This site on an exosome subunit from Euryarchaeota asks a binder to handle charge and grease side by side. Its strands mix arginines and a glutamate with exposed hydrophobic side chains, and the neighbouring loops carry histidines, a phenylalanine and several acidic residues. The binder is a nanobody, numbered sequentially along its chain rather than by an antibody scheme. All structures and binding outcomes here come from computation, not measurement.

Target sequence: MFHWLEVRAFCHATEDEEKVVAAMRTVLPEGEIRREKLGGHFGNPIVSLVARTERAADIRAVWCRLAQALGRDEILRGVAARLDEDAVFHMRLDKQRAFGGELTPAAEGDVIDVRAKVAAYPKKPEVVGRVFREFVEAL

Starting nanobody: QVQLQESGGGLVQPGGSLRLSCAASGSITSDSIVGWYRQAPGKQREPVAISLTEDLTKYAEPVKGRFTISRDNAQNKVYLQMNSLKPEDTAVYYCWLKKIFSEEESWGQGTQVTVSS

The two are predicted to dock like this:
Amino acid sequence: MFHWLEVRAFCHATEDEEKVVAAMRTVLPEGEIRREKLGGHFGNPIVSLVARTERAADIRAVWCRLAQALGRDEILRGVAARLDEDAVFHMRLDKQRAFGGELTPAAEGDVIDVRAKVAAYPKKPEVVGRVFREFVEAL
Amino acid sequence: QVQLQESGGGLVQPGGSLRLSCAASGSITSDSIVGWYRQAPGKQREPVAISLTEDLTKYAEPVKGRFTISRDNAQNKVYLQMNSLKPEDTAVYYCWLKKIFSEEESWGQGTQVTVSS
């Protein structure tokens, strides 16, 4: 159903990286988190953090947690707007609420970004959207 | 590797405005961090504005409130709107693109901005 799922966040210099990682783990609790320090003379560096899984069981467990926390209707709201041209679905969560273990939707900005590559053929928006909706409805 | 080409530089009076454009030869995606750096004579290249995502940006302190970075992923372009320009802003401005978790990093050749009476 999905080729992969990623949970992404930036860790700013004013933030505790362990807390950012813990927030990401409320979504995807297992696996390595890849870390890249984004350097420069722009004051303190920003760290990019990505947790990734390609295991179908892990991906399903993430969606089950999100469905339980947000409701299926919230996940399905505006699916077309959250799917990009590469069949990647984007769900954004409030980063500050996630520090407290609460999963809530966010629209933009500094978020926990959940990305999932939908396995659909042909890769047309209507087909990808239908495949994703059917998956969420069957949870 | 993505190639970057800047345009829009020039000579402007203090208090004036310029809009820099950067055309990318390949896709700018949600995995692309884009930005503008500058280098004044005798100084090191420094970051000016960085777009971490389409809606998460960071600015160097001297340009906050005066400069705005934006991106048009559909047209593979990056912009820098520069308002209230000061002589201190005189520099060569470079477009920059980095793909996260990749060694792919690209720099433009630069465009001169001169702020003088």
């Amino acid at each position: 159903m999905f080729h992969w799922l990623e949970v992404r966040a930036f860790c700013h210099a004013t933030e505790d990286e362990e807390k950012v990682v813990a927030a990401m783990r409320t979504v995807l609790p297992e696996g390595e988190i890849r870390r890249e320090k984004l350097g420069g003379h722009f004051g303190n560096p920003i760290v990019s953090l990505v947790a990734r899984t390609e295991r179908a069981a892990d991906i399903r467990a993430v969606w089950c947690r999100l469905a339980q926390a947000l409701g299926r209707d919230e996940i399905l709201r505006g699916v077309a707007a959250r799917l990009d041209e590469d069949a990647v679905f984007h769900m954004r969560l409030d980063k500050q609420r996630a520090f407290g273990g609460e999963l809530t939707p966010a629209a933009e900005g500094d978020v926990i970004d959940v990305r999932a590559k939908v396995a659909a053929y042909p890769k047309k928006p209507e087909v990808v959207g239908r495949v994703f909706r059917e998956f969420v409805e069957a949870l | 590797q993505v190639q970057l080409q800047e345009s829009g530089g020039g000579l402007v009076q203090p208090g004036g405005s310029l809009r820099l454009s950067c055309a990318a030869s390949g896709s700018i995606t949600s995995d692309s961090i884009v930005g503008w750096y500058r280098q004044a004579p005798g100084k090191q290249r420094e970051p000016v504005a960085i777009s971490l995502t389409e809606d998460l940006t960071k600015y160097a302190e001297p340009v906050k409130g005066r400069f705005t970075i934006s991106r048009d992923n559909a047209q593979n372009k990056v912009y820098l709107q520069m308002n209230s320009l000061k002589p201190e802003d005189t520099a060569v401005y470079y477009c920059w693109l980095k793909k996260i978790f990749s060694e792919e990093e690209s720099w433009g050749q630069g465009t001169q901005v001169t702020v003088s009476s």

At the start, the nanobody's CDR1 meets the target's Arg8 and Arg115, CDR2 lies against Phe10 and the acidic loop around Asp110, and CDR3 reaches the strand bearing Glu36. Framework residues rest on the target's His41 and Phe42. Each mutant is built on the working design, the best so far, and compared with it.

Mutating lysine 98 to leucine in CDR3 is predicted to diminish binding sharply. The lysine forms a salt bridge with the target's Glu36, whereas leucine only grazes Leu38, and the binder's Phe101 also loses part of its packing. Leaving the carboxylate without its partner is the likely cost, and the lysine stays.

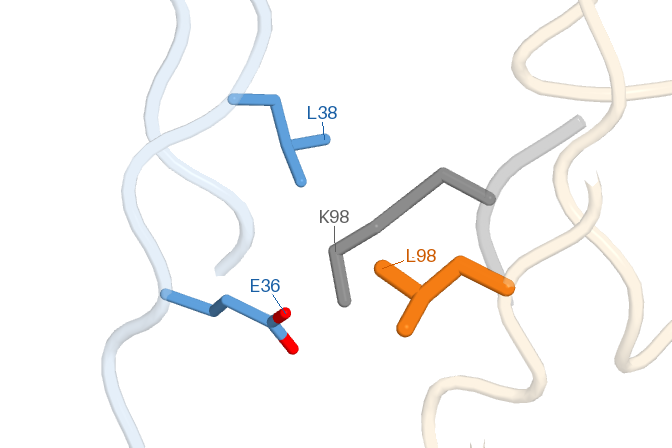
Lysine 98 to leucine beside Glu36 and Leu38, with the old side chain in gray, the new one in orange and target residues in blue. Here and below, any dashes link polar atoms that lie close in one sampled model; the text counts only contacts that most of the models share.

With lysine 98 to proline, predicted affinity falls, though less steeply. Proline packs against the target's Leu38, and the binder's Ile33 picks up Phe10, which may soften the loss. But the Glu36 salt bridge is again missing, along with Phe101's backbone hydrogen bond to Glu36 and the bridge from the binder's Asp55 to Arg92. Both replacements point to the value of a positive charge here.

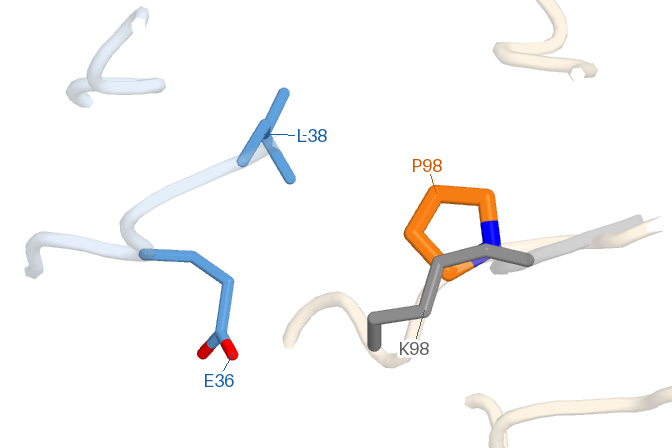
Lysine 98 to proline, with the target's Glu36 and Leu38.

Serine 30 to arginine, in CDR1, leaves predicted binding about the same. Serine's hydrogen bond to the target's Arg115 gives way to packing and a hydrogen bond with His90, but the new charge sits near Arg92 and Arg115. Gain and repulsion plausibly cancel, and serine is retained.

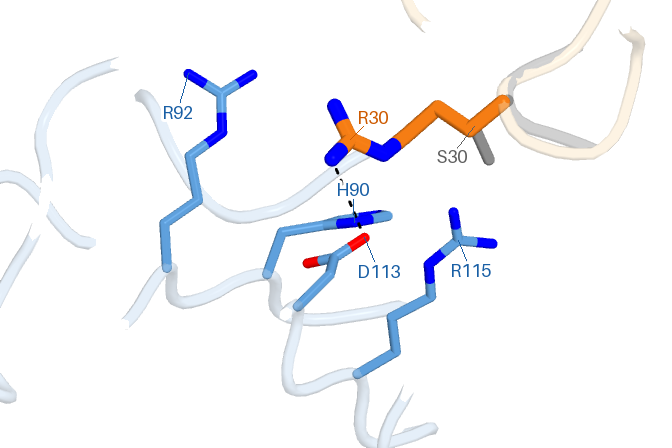
Serine 30 to arginine, with the target's His90, Arg92, Asp113 and Arg115.

When serine 30 to arginine is paired with phenylalanine 101 to leucine, the predicted effect is strongly negative. The mutant cannot be placed reliably on the target, so its contacts are unknown. Since Arg30 alone is neutral, suspicion falls on the CDR3 change. Phe101 spreads over the target's Arg34, Arg35, Glu36, Ser48, Leu49 and Val50, a surface that the smaller leucine probably cannot cover.

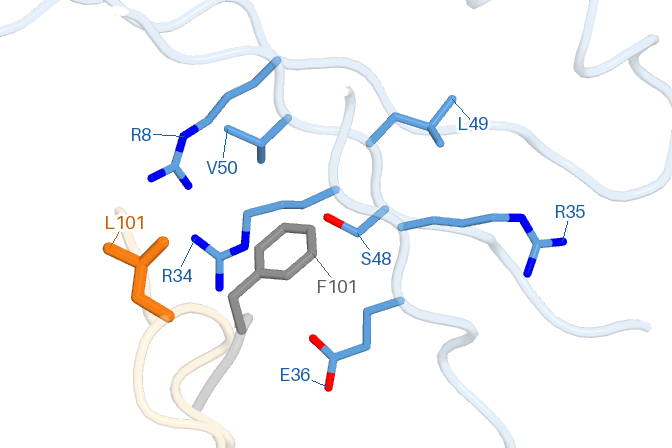
Phenylalanine 101 to leucine, laid onto the earlier design's pose, with target residues including Arg34, Arg35, Glu36 and Val50.

Isoleucine 100 to tyrosine, also in CDR3, is predicted to boost binding. Isoleucine hardly reaches the target's Arg8, Glu36 and Ser48, while tyrosine packs against Phe10, Leu38 and Ser48. The longer, flat side chain appears to cover a hydrophobic patch that was underused, at the small price of Phe101's contact with Leu49. This mutant becomes the working design.

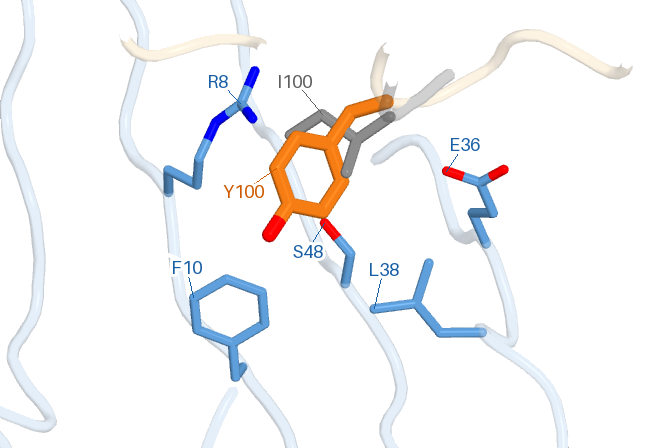
Isoleucine 100 to tyrosine, with the target's Arg8, Phe10, Glu36, Leu38 and Ser48.

A mutant combining tyrosine 100 to isoleucine with phenylalanine 101 to proline is predicted to bind far more weakly. The new residues make backbone hydrogen bonds to the target's Arg8 and Arg34, respectively, but of the packing supplied by the rings only a contact with Val50 survives. The binder's Thr53 also leaves Phe10. Reverting position 100 is already known to be unfavourable, so the proline's share is uncertain. Both aromatic residues stay.

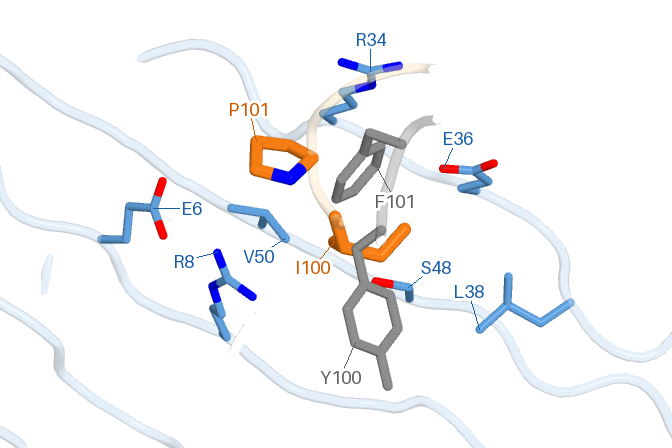
Tyrosine 100 to isoleucine and phenylalanine 101 to proline, with target residues including Arg8, Arg34, Glu36, Leu38 and Val50.

For isoleucine 33 to tyrosine together with tyrosine 100 to valine, the predicted effect is negative. Ile33 in CDR1 only brushes the target's Leu38, whereas Tyr33 packs on Phe10 and Leu38 and hydrogen bonds to Glu36 and Ser48. Val100, meanwhile, scarcely touches the target. A ring supplied from CDR1 thus reaches the same patch but seemingly does not compensate for the one removed from CDR3. Neither mutation is tested alone, and neither is kept.

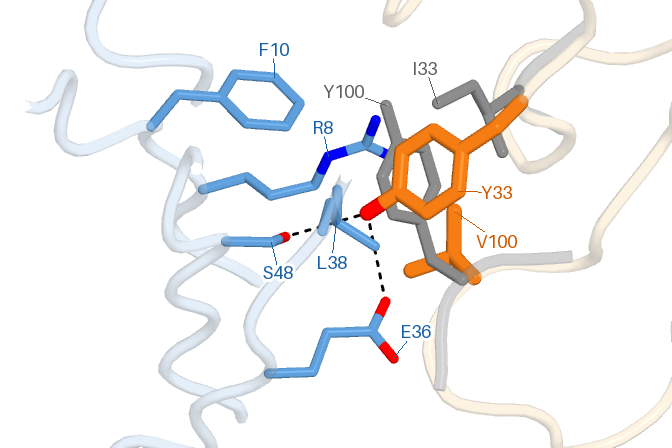
Isoleucine 33 to tyrosine and tyrosine 100 to valine, with the target's Arg8, Phe10, Glu36, Leu38 and Ser48.

Changing aspartate 31 to serine in CDR1 has a neutral predicted effect. Salt bridges to the target's Arg8 and Arg115 are replaced by a hydrogen bond to Arg115. These charge pairs may earn little more than it costs to strip them of water, a reminder that salt bridges differ in worth. The working design is unchanged.

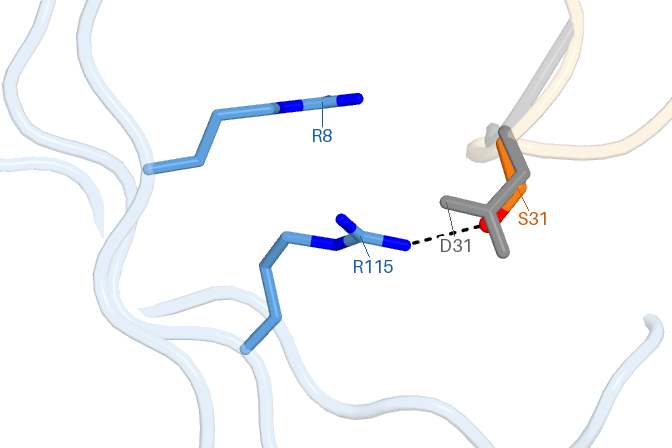
Aspartate 31 to serine, with the target's Arg8 and Arg115.

With leucine 56 to asparagine and tyrosine 100 to isoleucine, predicted affinity falls steeply. Leu56 in CDR2 packs against the target's Phe10, Gly109 and Asp110. Asparagine keeps Gly109 and hydrogen bonds to Asp110 but lets go of Phe10, while Ile100 holds Phe10 and gives up Leu38 and Ser48. The drop exceeds the earlier gain from Tyr100, which suggests that the asparagine adds to the damage, and the pair is discarded.

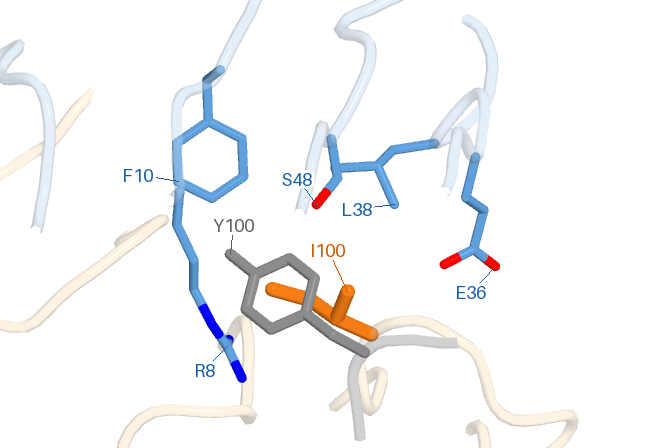
Tyrosine 100 to isoleucine, with the target's Arg8, Phe10, Glu36, Leu38 and Ser48.

Aspartate 55 to threonine, in CDR2, has a positive predicted effect. In the working design, the aspartate presses against the target's Glu108, acid against acid, and no longer shows its initial salt bridge to Arg92. Threonine keeps the packing and adds a hydrogen bond to the backbone of Gly109. Relief of repulsion and the new bond probably both help, and Thr55 joins the working design.

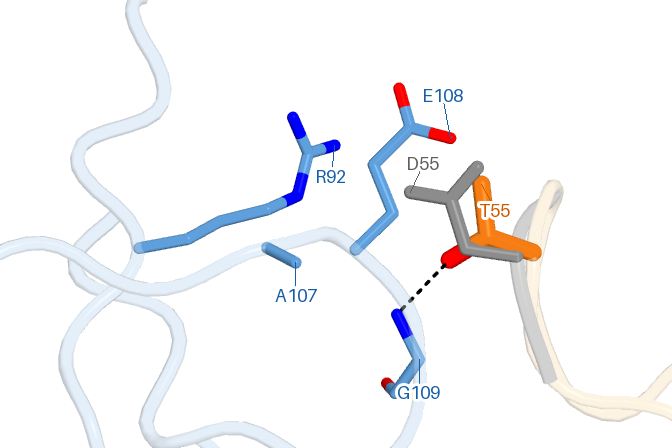
Aspartate 55 to threonine, with the target's Arg92, Ala107, Glu108 and Gly109.

Threonine 29 to serine makes no appreciable difference to predicted affinity. Either residue at this CDR1 position merely skims the target's Asp86, so the lost methyl group has little to contribute. Threonine remains.

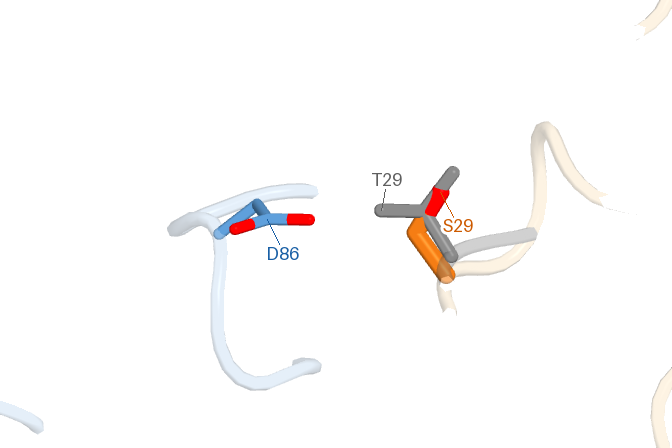
Threonine 29 to serine, with the target's Asp86.

Mutating leucine 56 to arginine is predicted to diminish binding greatly. Arginine gains a salt bridge with the target's Asp110 and a hydrogen bond to His12, but abandons the packing on Phe10, Gly109 and Asp110. The binder's Thr55 loses its hydrogen bond to Gly109, and Leu52 comes into contact with Phe10 without rescuing the result. As with asparagine, polar contacts seem a poor exchange for covering Phe10 from this position, so leucine stays.

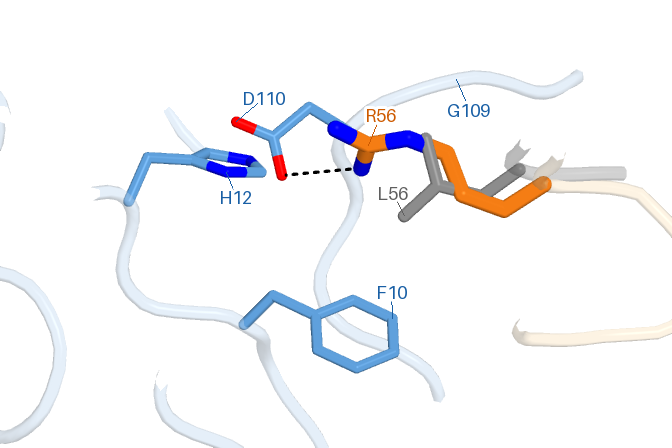
Leucine 56 to arginine, with the target's Phe10, His12, Gly109 and Asp110.

After tyrosine 59 to proline, at the end of CDR2, predicted affinity holds level. The tyrosine only just touches the target's Phe42, and proline makes no lasting contact, although the binder's Leu52 gains packing on Phe10. The position appears peripheral, and the mutation is not adopted.

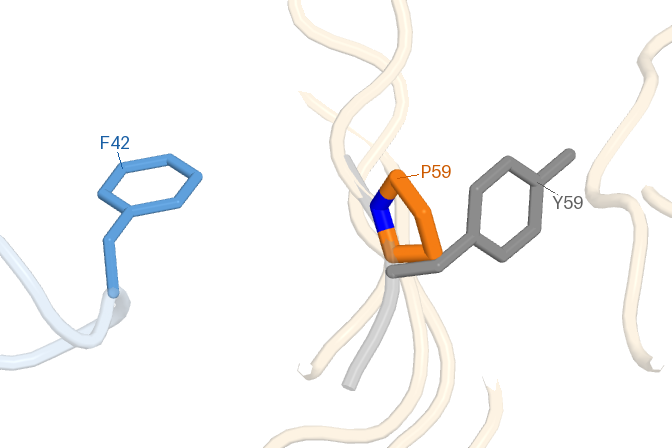
Tyrosine 59 to proline, with the target's Phe42.

Tryptophan 96 to threonine plus phenylalanine 101 to lysine gives a mutant that is predicted to bind much more weakly. At the base of CDR3, threonine loses the tryptophan's packing on the target's His41. Lys101 leaves the phenylalanine's site for a salt bridge with Glu6, close to the like charges of the target's Arg34 and Arg52. The binder's Tyr100 also trades Phe10 for hydrogen bonds to Glu6 and Arg115. The loop appears to be displaced, though the blame cannot be divided between the mutations, and both are dropped.

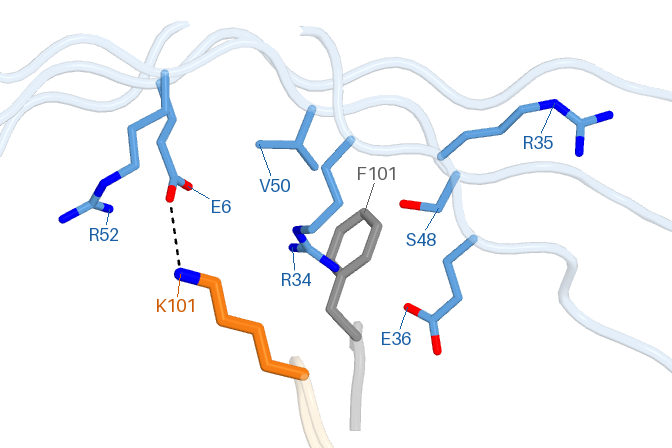
Phenylalanine 101 to lysine, with target residues including Glu6, Arg34, Glu36, Val50 and Arg52.

For phenylalanine 101 to glutamate on its own, the predicted effect is severely negative. No trustworthy binding pose emerges, so there are no new contacts to inspect. The nearby target arginines might seem to invite an acid, but Phe101 probably uses the nonpolar stems of Arg34, Arg35 and Glu36, together with Val50, as a hydrophobic surface. That reading fits the poor predictions for the mutants carrying leucine, proline and lysine too. Phenylalanine is retained.

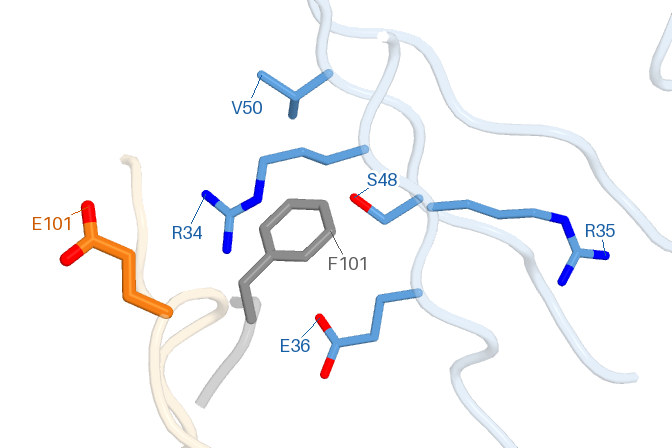
Phenylalanine 101 to glutamate, laid onto the earlier design's pose, with the target's Arg34, Arg35, Glu36, Ser48 and Val50.

With aspartate 31 to asparagine and leucine 56 to tyrosine, predicted affinity rises. Asn31 gives up a salt bridge to the target's Arg115 and escapes a like charge at Glu6, leaving only glancing contact with Arg8 and Arg115. Tyr56 preserves leucine's packing on Phe10, Gly109 and Asp110, and adds both packing and a hydrogen bond with His12. The binder's Thr55 loses its side-chain hydrogen bond to Gly109. Tyrosine's blend of nonpolar surface and a polar tip is an attractive explanation, but neither mutation is isolated. Both enter the working design.

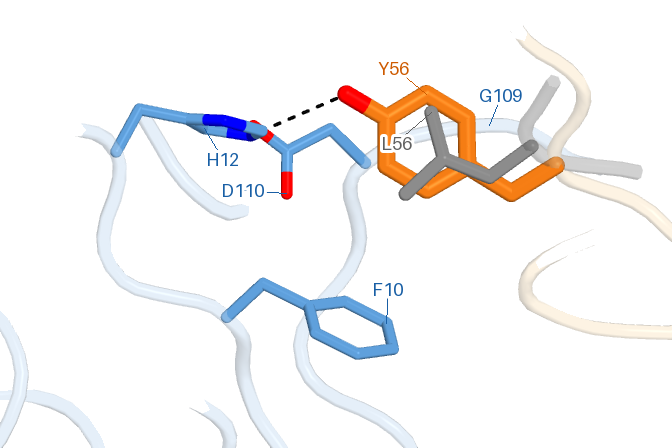
Leucine 56 to tyrosine, with the target's Phe10, His12, Gly109 and Asp110.

This design is the best overall, differing from the start by Asn31, Thr55, Tyr56 and Tyr100. It is predicted to bind far more tightly than the starting nanobody, and its interface is modelled with confidence.

Final nanobody: QVQLQESGGGLVQPGGSLRLSCAASGSITSNSIVGWYRQAPGKQREPVAISLTETYTKYAEPVKGRFTISRDNAQNKVYLQMNSLKPEDTAVYYCWLKKYFSEEESWGQGTQVTVSS

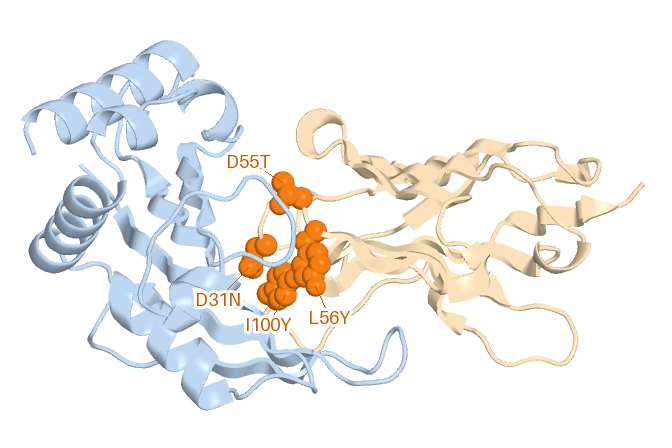
The whole final complex, with the target in pale blue, the binder in pale orange and the side chains that differ from the start as orange spheres.

On this target, the predictions favor aromatic cover of the exposed strands, supported by a well-placed charge pair. CDR3 needs phenylalanine at 101 over the target's Arg34 to Glu36 and Val50, tyrosine at 100 against Phe10 and Leu38, and lysine at 98 paired with Glu36. In CDR2, they favor a small, neutral polar residue at 55 beside Glu108 and Gly109, and a side chain at 56 that packs on Phe10, with tyrosine also reaching His12. The binder's Tyr37, Pro47, Ile50, Lys58, Ala60 and Trp96 surround the target's His41 and Phe42, but none is tested alone. Positions 29, 30, 31 and 59 tolerate the single changes tried. The things to avoid are shrinking or charging the CDR3 aromatics, removing the charge at 98, placing an acid against Glu108, and giving up packing at 56 for a salt bridge or hydrogen bond.